# Heavy-chain substitutions against a Methanothrix helix-turn-helix protein

The only asparagine in the target, a helix-turn-helix domain protein from Methanothrix, sat in a helix beside hydrophobic side chains, where the starting antibody Fv met it. Every structure and binding verdict here came from computation rather than experiment.

Target sequence: MSSDKKAETRWWDGAVGHRYALEVLQHPLRRRMLILIANGIKETDQIAMKLGLAAPLAEYHLQMLEKALVIEQAEGGWGITPTGELYLEHVEAKR

Starting Fv: VH: QVQLQQSGPELVKPGASVKISCKASGYDITLRQMSWVKQRPGEGPEWIGRIFVLLDDTSSTGKFKDKATLTADKSSNTAYIHLSSLTSEDSAVYFCARQGSDLRFLYWGQGTTLTVSS VL: DIQMTQSPASLSASVGEAVTITCRLSENVNSDLAWYQQKQGKSPQLLVYRASTLAEGVPSRFSGSGSGTQFSLKINSLQPEDFGTYYCQHTSKYPFTFGGGTKLEIK

Structure prediction before any mutation:
């Protein structure tokens, strides 16, 4: 099989996907980014500014959040997904 | 479930100050911005301002800049509005309301009636 | 501040009729417009957000429409429980101002 064959989206696979999102959201910076996006601060440059990050570092963390399916590209920048809403309300409340 | 419980009614004299609380349950107040709304009898709601507890950031209308101070206490999961130099114009019901993802105000406190009486 | 003009200021209608309430704004807010119902002595209750999305549990006889600077709330087949005051609110930018209200009385 070629190395280009896309594996099944294993981080989409039920329990594996859930664990991956929880791992990504253990990073305090990524949790703060998710909160900002959920509150309408959607543009990468604005997120970077509010968190005191260089733009490449903000983009790196945002891409990890996107890969975890808690945010997505949307009109006007980033948007929180239904999955992201669930983790925000439940994961943060349980910490 | 998400609930916002406000402090009870206040009867105060002109010139005094008052602090109204809004205790949140069912979520952490750092997750969502909280708005405060004033409503005088027979009038529409009037947006006072909001606090984003995560960033310790507030904004309010110019009308309320010197009248209202918005604060929060993360450890008690409670937002506050402090109203100063009270006059009869400040007599109203004051609401807290949580701003949702689409900036919808789905969750409201029950309201706190403030009466400023000479 | 974005100025909001709600009309009519008051309205009487019979059970079973349809009514339409309008909200005009001084600036384009795209679809960042919400509608609330308020009963005497209660907090406002969300009916519609993003101009046309019905909040959870709101009866389908309510509908919102519009974009930009003009929006409408329609109530088809009025029920006795629909009396009260209705408010629009924009959330495009601070301050998030409200309309002056429409008092709906059932004949």
């Amino acid at each position: 099989m070629s190395s280009d064959k896309k594996a099944e989206t294993r981080w989409w696979d039920g329990a594996v996907g859930h664990r991956y999102a929880l791992e990504v959201l253990q990073h305090p910076l990524r949790r703060r980014m998710l909160i900002l996006i959920a509150n309408g601060i959607k543009e990468t440059d604005q997120i970077a500014m509010k968190l005191g990050l260089a733009a490449p570092l903000a983009e790196y963390h945002l891409q990890m959040l996107e890969k975890a399916l808690v945010i997505e590209q949307a009109e006007g920048g980033w948007g929180i997904t239904p999955t992201g809403e669930l983790y925000l309300e439940h994961v943060e409340a349980k910490r | 479930q998400v609930q916002l419980q406000q402090s009870g009614p206040e009867l105060v004299k002109p010139g005094a100050s008052v602090k109204i609380s809004c205790k949140a349950s069912g979520y952490d107040i750092t997750l969502r911005q909280m708005s405060w709304v004033k409503q005088r009898p027979g009038e529409g709601p009037e947006w006072i301002g909001r606090i984003f507890v995560l960033l310790d950031d507030t904004s309010s209308t110019g009308k309320f800049k010197d009248k209202a101070t918005l604060t929060a206490d993360k450890s008690s999961n409670t937002a506050y509005i402090h109203l100063s130099s009270l006059t009869s114009e400040d007599s109203a019901v004051y609401f807290c309301a949580r701003q949702g993802s689409d900036l919808r105000f789905l969750y409201w406190g029950q309201g706190t009636t403030l009466t400023v009486s000479s | 501040d974005i100025q909001m003009t709600q009309s009519p200021a008051s309205l009487s209608a019979s059970v079973g009729e349809a009514v339409t309430i309008t909200c005009r704004l001084s600036e384009n807010v795209n679809s960042d417009l919400a509608w609330y119902q308020q009963k005497q002595g209660k907090s406002p209750q969300l009916l519609v957000y993003r101009a046309s999305t019905l909040a959870e549990g709101v009866p389908s006889r309510f509908s919102g429409s519009g974009s930009g600077t003009q929006f409408s709330l329609k109530i088809n087949s009025l029920q006795p429980e629909d009396f009260g005051t209705y408010y629009c609110q924009h959330t495009s930018k601070y301050p998030f101002t409200f309309g002056g209200g429409t008092k709906l009385e059932i004949k």

Numbering ran sequentially along each chain. That asparagine, target N39, hydrogen-bonded with heavy-chain L31 and Q33, and the light chain lay outside the interface. Each candidate was built on and compared with the incumbent, the best design so far.

## Heavy-chain L55→F

L55, in CDR-H2, rested against target L36. The predicted binding verdict on phenylalanine was steady, and the incumbent stayed. The ring additionally reached target R32, K50 and L51, and heavy-chain D57 paired with K50, but heavy-chain L54 lost target R32. Gains and losses may have cancelled.

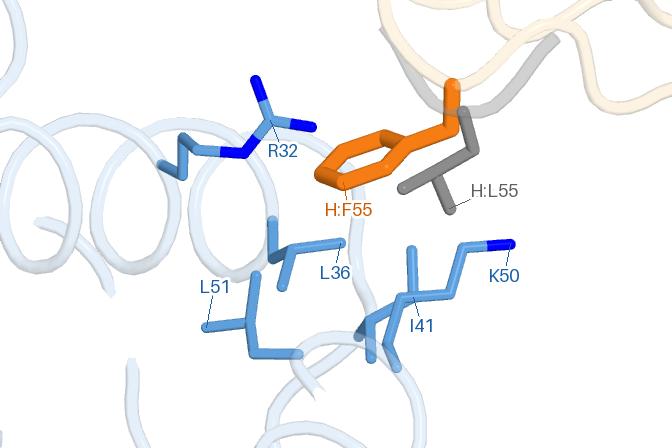
Heavy-chain L55→F near target R32, L36, K50 and L51, with the old side chain gray, the new one orange and target residues blue. Dashes in these pictures mark polar contacts in a single prediction; the text goes by what most predictions agree on, which may be fewer bonds.

## Heavy-chain T30→K

T30, in CDR-H1, only grazed target I35. Lysine seemed not to matter for predicted binding and was not kept. It also just brushed I35, apparently finding no partner for its charge.

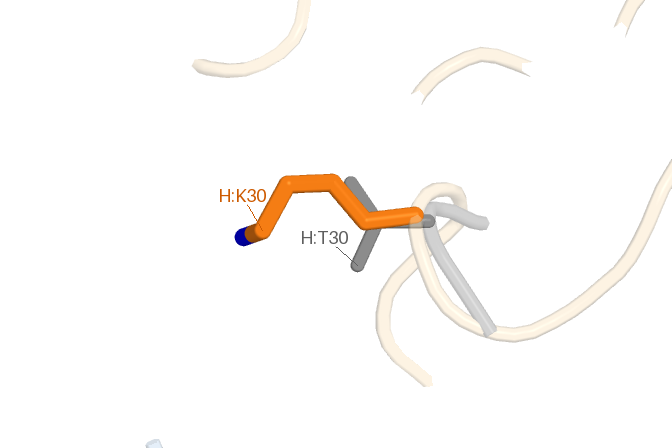
Heavy-chain T30→K, with no target residue near enough to draw.

## Heavy-chain F52→Y/L54→M/L55→W

In CDR-H2, F52 lay against target I35, L36, N39 and I41, L54 against target R32 and I35, and L55 against L36. Together the substitutions made the binder bind far worse in prediction. No reliable pose emerged. Crowding was plausible, but this candidate could not single out a cause.

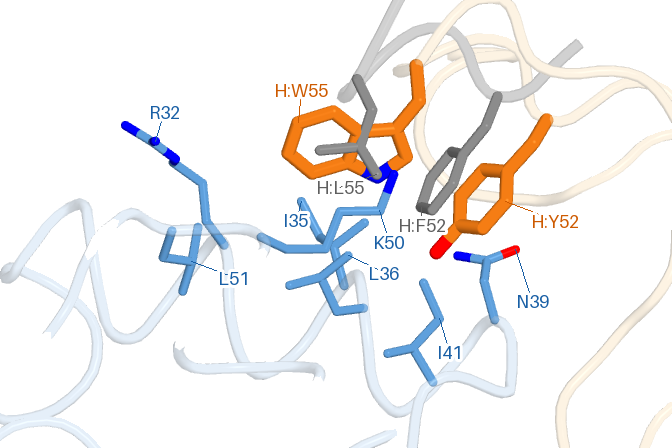
Heavy-chain F52→Y and L55→W near target R32, I35, L36, N39 and I41.

## Heavy-chain L31→P

L31, in CDR-H1, packed against target I35, L88 and E92, and its backbone hydrogen-bonded to N39. The computed binding verdict on proline was far worse. The complex could not be placed with confidence. Proline lacks an amide hydrogen and restricts the backbone, so it may have disrupted both hydrogen bonding and packing.

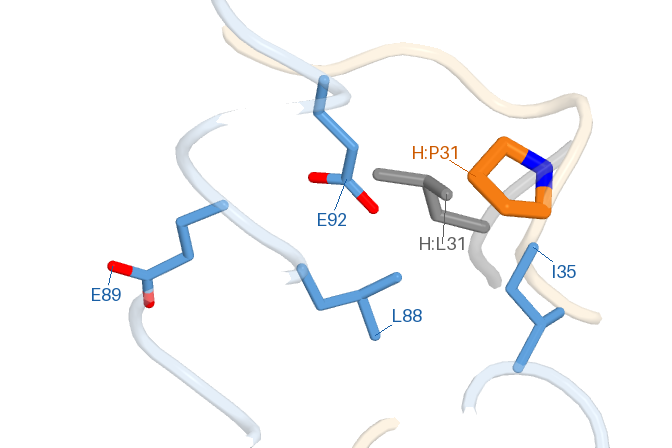
Heavy-chain L31→P near target I35, L88, E89 and E92.

## Heavy-chain R32→N

This CDR-H1 arginine hydrogen-bonded to the backbone of target A38 and formed a salt bridge with E85. Asparagine seemed to hurt predicted binding. The pose became uncertain, and a short, neutral side chain presumably could not replace arginine's reach and charge.

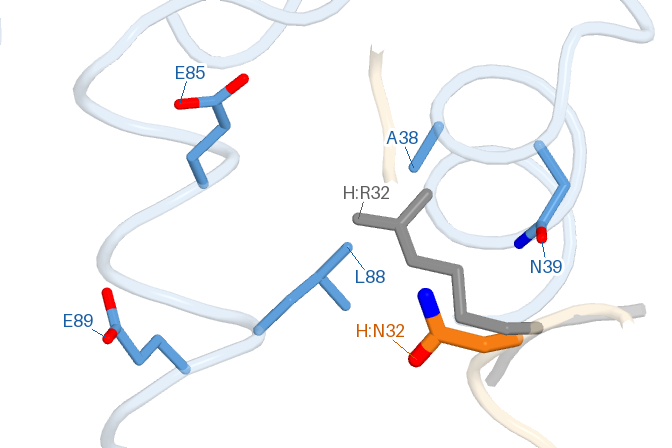
Heavy-chain R32→N near target A38, N39, E85 and E89.

## Heavy-chain L31→I

The leucine sat against target I35, L88 and E92 and bonded to N39 through its backbone. Isoleucine made the binder bind better in the model, and this candidate became the incumbent. The contacts were unchanged and did not explain the gain, though earlier branching may have fitted more snugly.

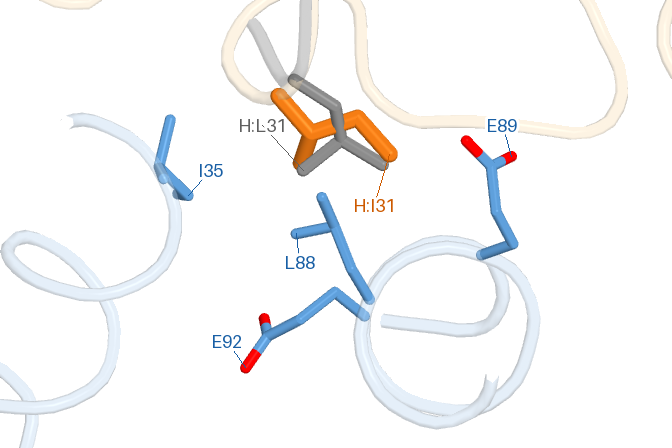
Heavy-chain L31→I near target I35, L88, E89 and E92.

## Heavy-chain Y27→D

Y27, in CDR-H1, made glancing contact with target A93. With aspartate, the predicted binding verdict worsened. The new residue held no lasting target contact. So small a loss hardly explained the result, and the ring may instead have supported the loop's shape.

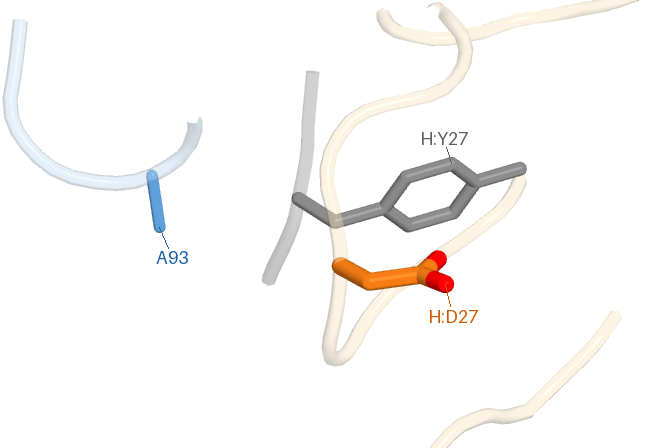
Heavy-chain Y27→D near target A93.

## Heavy-chain F52→S

F52 covered target I35, L36, N39 and I41. Serine seemed to hurt modelled binding severely. No dependable pose remained, probably because a small polar residue left this largely hydrophobic patch uncovered.

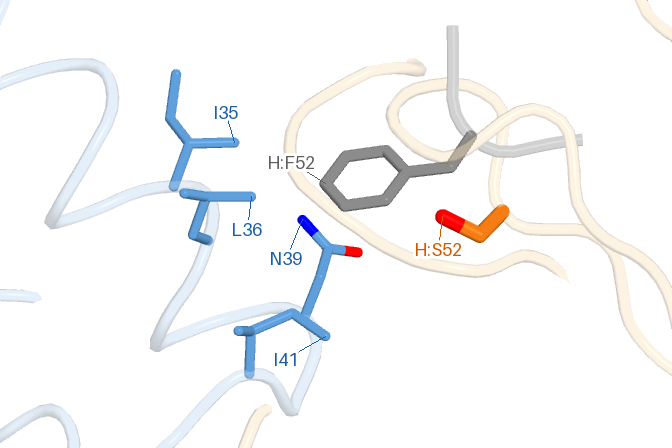
Heavy-chain F52→S near target I35, L36, N39 and I41.

## Heavy-chain F52→Y

The same phenylalanine, on the same patch, gained just a hydroxyl. The binder was predicted to bind far worse, again without a trustworthy pose. The site apparently needed the ring but could not accommodate a polar tip. This substitution alone could have accounted for the earlier CDR-H2 triple's result.

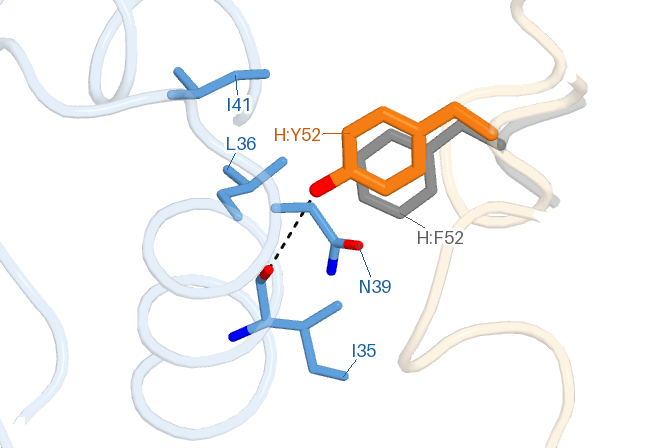
Heavy-chain F52→Y beside target I35, L36, N39 and I41.

## Heavy-chain D57→E

D57, in CDR-H2, had no persistent target contact. With glutamate, the computed binding verdict improved, and the substitution was carried forward. E57 formed a salt bridge with target K50, its extra methylene probably bringing the charge within easier reach.

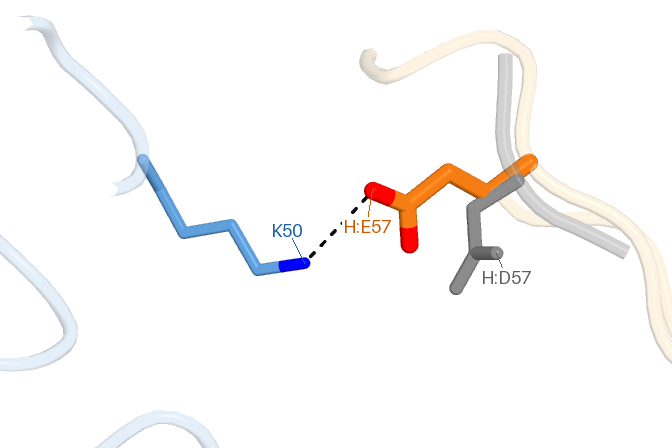
Heavy-chain D57→E near target K50.

## Heavy-chain I31→A/R98→I/S101→K

I31 packed against target I35, L88, E89 and E92. In CDR-H3, R98 formed a salt bridge with E89, and S101 hydrogen-bonded to E85. The combination seemed to hurt predicted binding greatly. A31 kept the backbone bond to N39 but packed only against E92, I98 lost contact, and K101 merely skimmed E85. These losses probably added up, in unknown shares.

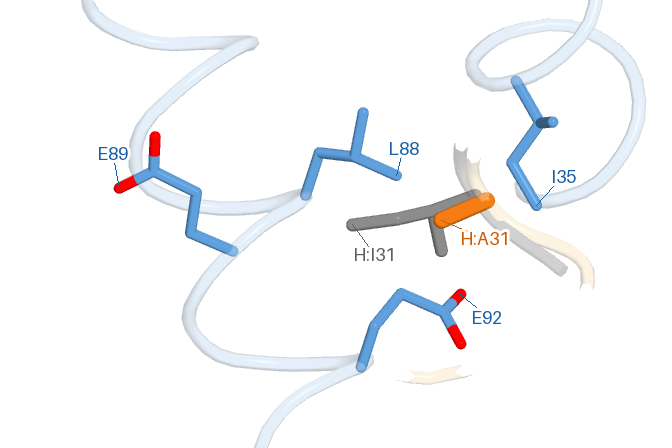
Heavy-chain I31→A near target I35, L88, E89 and E92.

## Heavy-chain Y27→R

Y27 now lightly touched target E89 and E92. Arginine made the binder bind far worse in prediction. It packed against E89 and formed a salt bridge with it, but the pose shifted and heavy-chain L54 lost target R32. With both charges faring poorly here, tyrosine's role was plausibly structural.

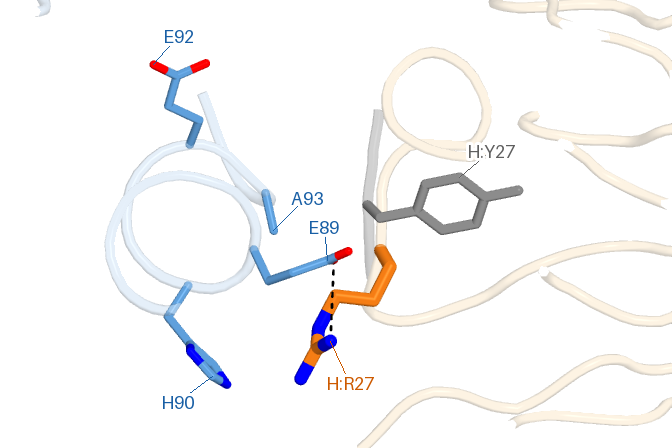
Heavy-chain Y27→R near target E89, H90, E92 and A93.

## Heavy-chain I31→D

I31 lay against target I35, L88, E89 and E92. With aspartate, the modelled binding verdict worsened. D31 retained the backbone bond to N39 and gained a salt bridge with target R31, but the packing disappeared. The ion pair apparently could not repay that loss.

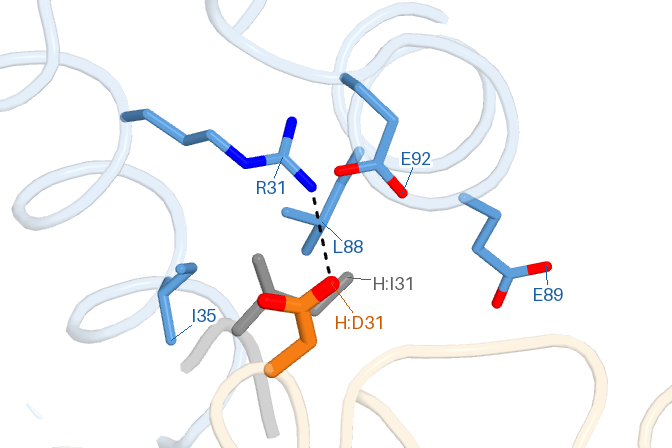
Heavy-chain I31→D near target R31, I35, L88 and E92.

## Heavy-chain D28→N

D28, in CDR-H1, rested against target E92. Asparagine seemed to help predicted binding and entered the incumbent. N28 packed against target A93, made a backbone-to-backbone hydrogen bond with it, and bonded to the backbone of R95. Heavy-chain I31 also reached A93. Removing a negative charge beside E92 probably let the loop settle closer.

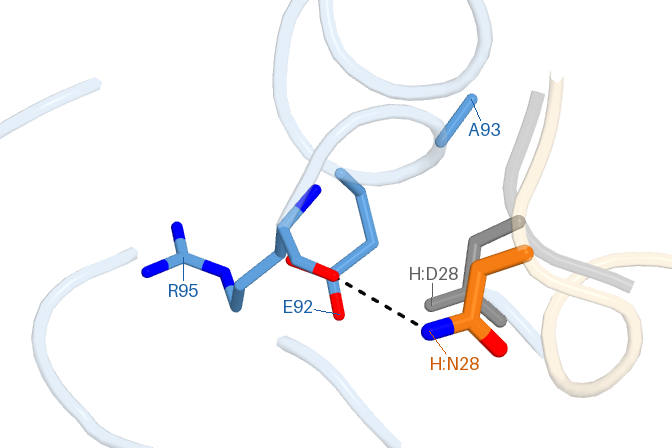
Heavy-chain D28→N near target E92, A93 and R95.

## Heavy-chain G26→N/R32→H/S101→F

G26, in CDR-H1, grazed target K94. Heavy-chain R32 bonded to the A38 backbone and paired with E85 and E89, while S101 bonded to E85. The candidate was expected to bind about the same, so the incumbent stood.

F101 packed against target A38, N39, E85 and L88, whereas H32 only brushed N39 and E89, and N26 brushed A93. Heavy-chain N28 lost its backbone bond to A93, Q33 its backbone bond to N39, and I31 its packing on I35. The new ring may have offset these losses.

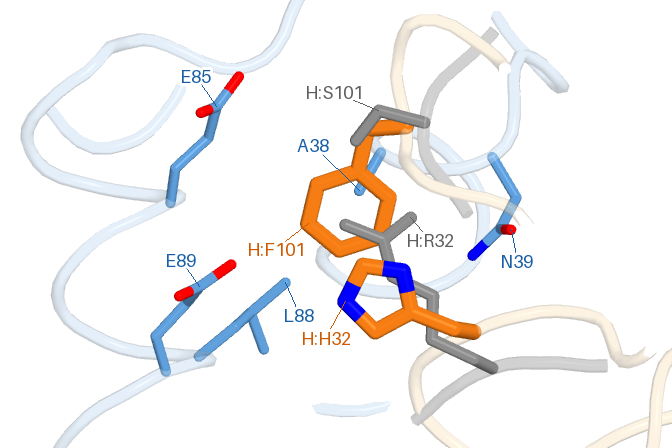
Heavy-chain R32→H and S101→F near target A38, N39, E85, L88 and E89.

## Heavy-chain G26→N/L54→E/R104→S

G26 skimmed target K94, L54 packed against target R32, I35 and L36, and R104 in CDR-H3 had no stable contact. The predicted binding verdict improved, and all three substitutions were kept.

N26 made a backbone hydrogen bond to K94. E54 still packed against I35 and added a salt bridge and a backbone hydrogen bond with target R32. S104 stayed clear of the target, and heavy-chain I31 lost I35. Charge pairing at 54 was a plausible contributor, but no substitution was tested alone.

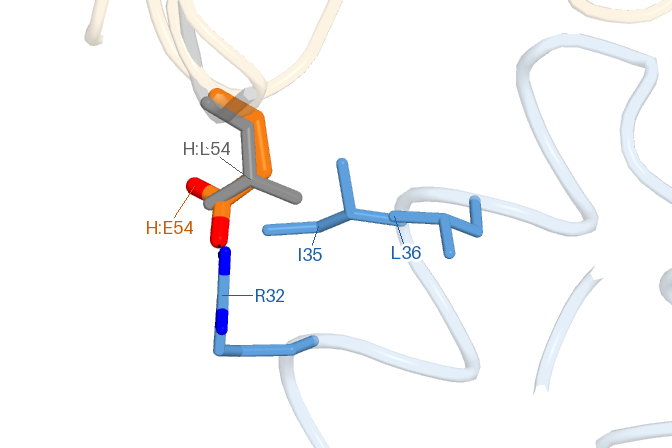
Heavy-chain L54→E near target R32, I35 and L36.

## The final design and the target's preferences

The best design carried heavy-chain G26→N/D28→N/L31→I/L54→E/D57→E/R104→S. Its predicted binding was far better than that of the start, with a confidently modelled interface.

Final Fv: VH: QVQLQQSGPELVKPGASVKISCKASNYNITIRQMSWVKQRPGEGPEWIGRIFVELDETSSTGKFKDKATLTADKSSNTAYIHLSSLTSEDSAVYFCARQGSDLSFLYWGQGTTLTVSS VL: DIQMTQSPASLSASVGEAVTITCRLSENVNSDLAWYQQKQGKSPQLLVYRASTLAEGVPSRFSGSGSGTQFSLKINSLQPEDFGTYYCQHTSKYPFTFGGGTKLEIK

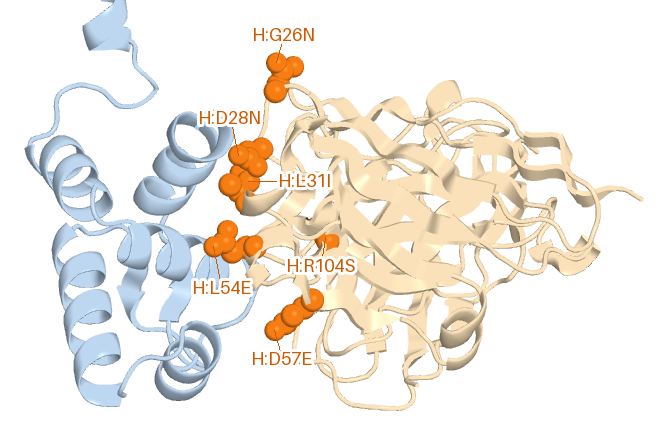
The final complex, with the target pale blue, the binder pale orange and side chains differing from the start as orange spheres.

The predictions favored a hydrophobic center: phenylalanine at heavy-chain 52 over target I35, L36, N39 and I41, and isoleucine at heavy-chain 31 against L88, E92 and A93. Target N39 was held by hydrogen bonds from heavy-chain I31 and Q33, which was never varied.

Around that center, they favored complementary charges. Heavy-chain R32 and R98 met target E85 and E89, while heavy-chain E57 and E54 met target K50 and R32, although the evidence for 54 and 98 came only from combinations. Neutral asparagine at heavy-chain 28 suited the backbone of target A93 and R95. Heavy-chain 30 and 55 tolerated the single substitutions tried.

The predictions argued against serine or tyrosine at heavy-chain 52, proline or aspartate at 31, asparagine at 32, and either charge in place of Y27. New salt bridges were favored only where the surrounding packing and pose largely survived.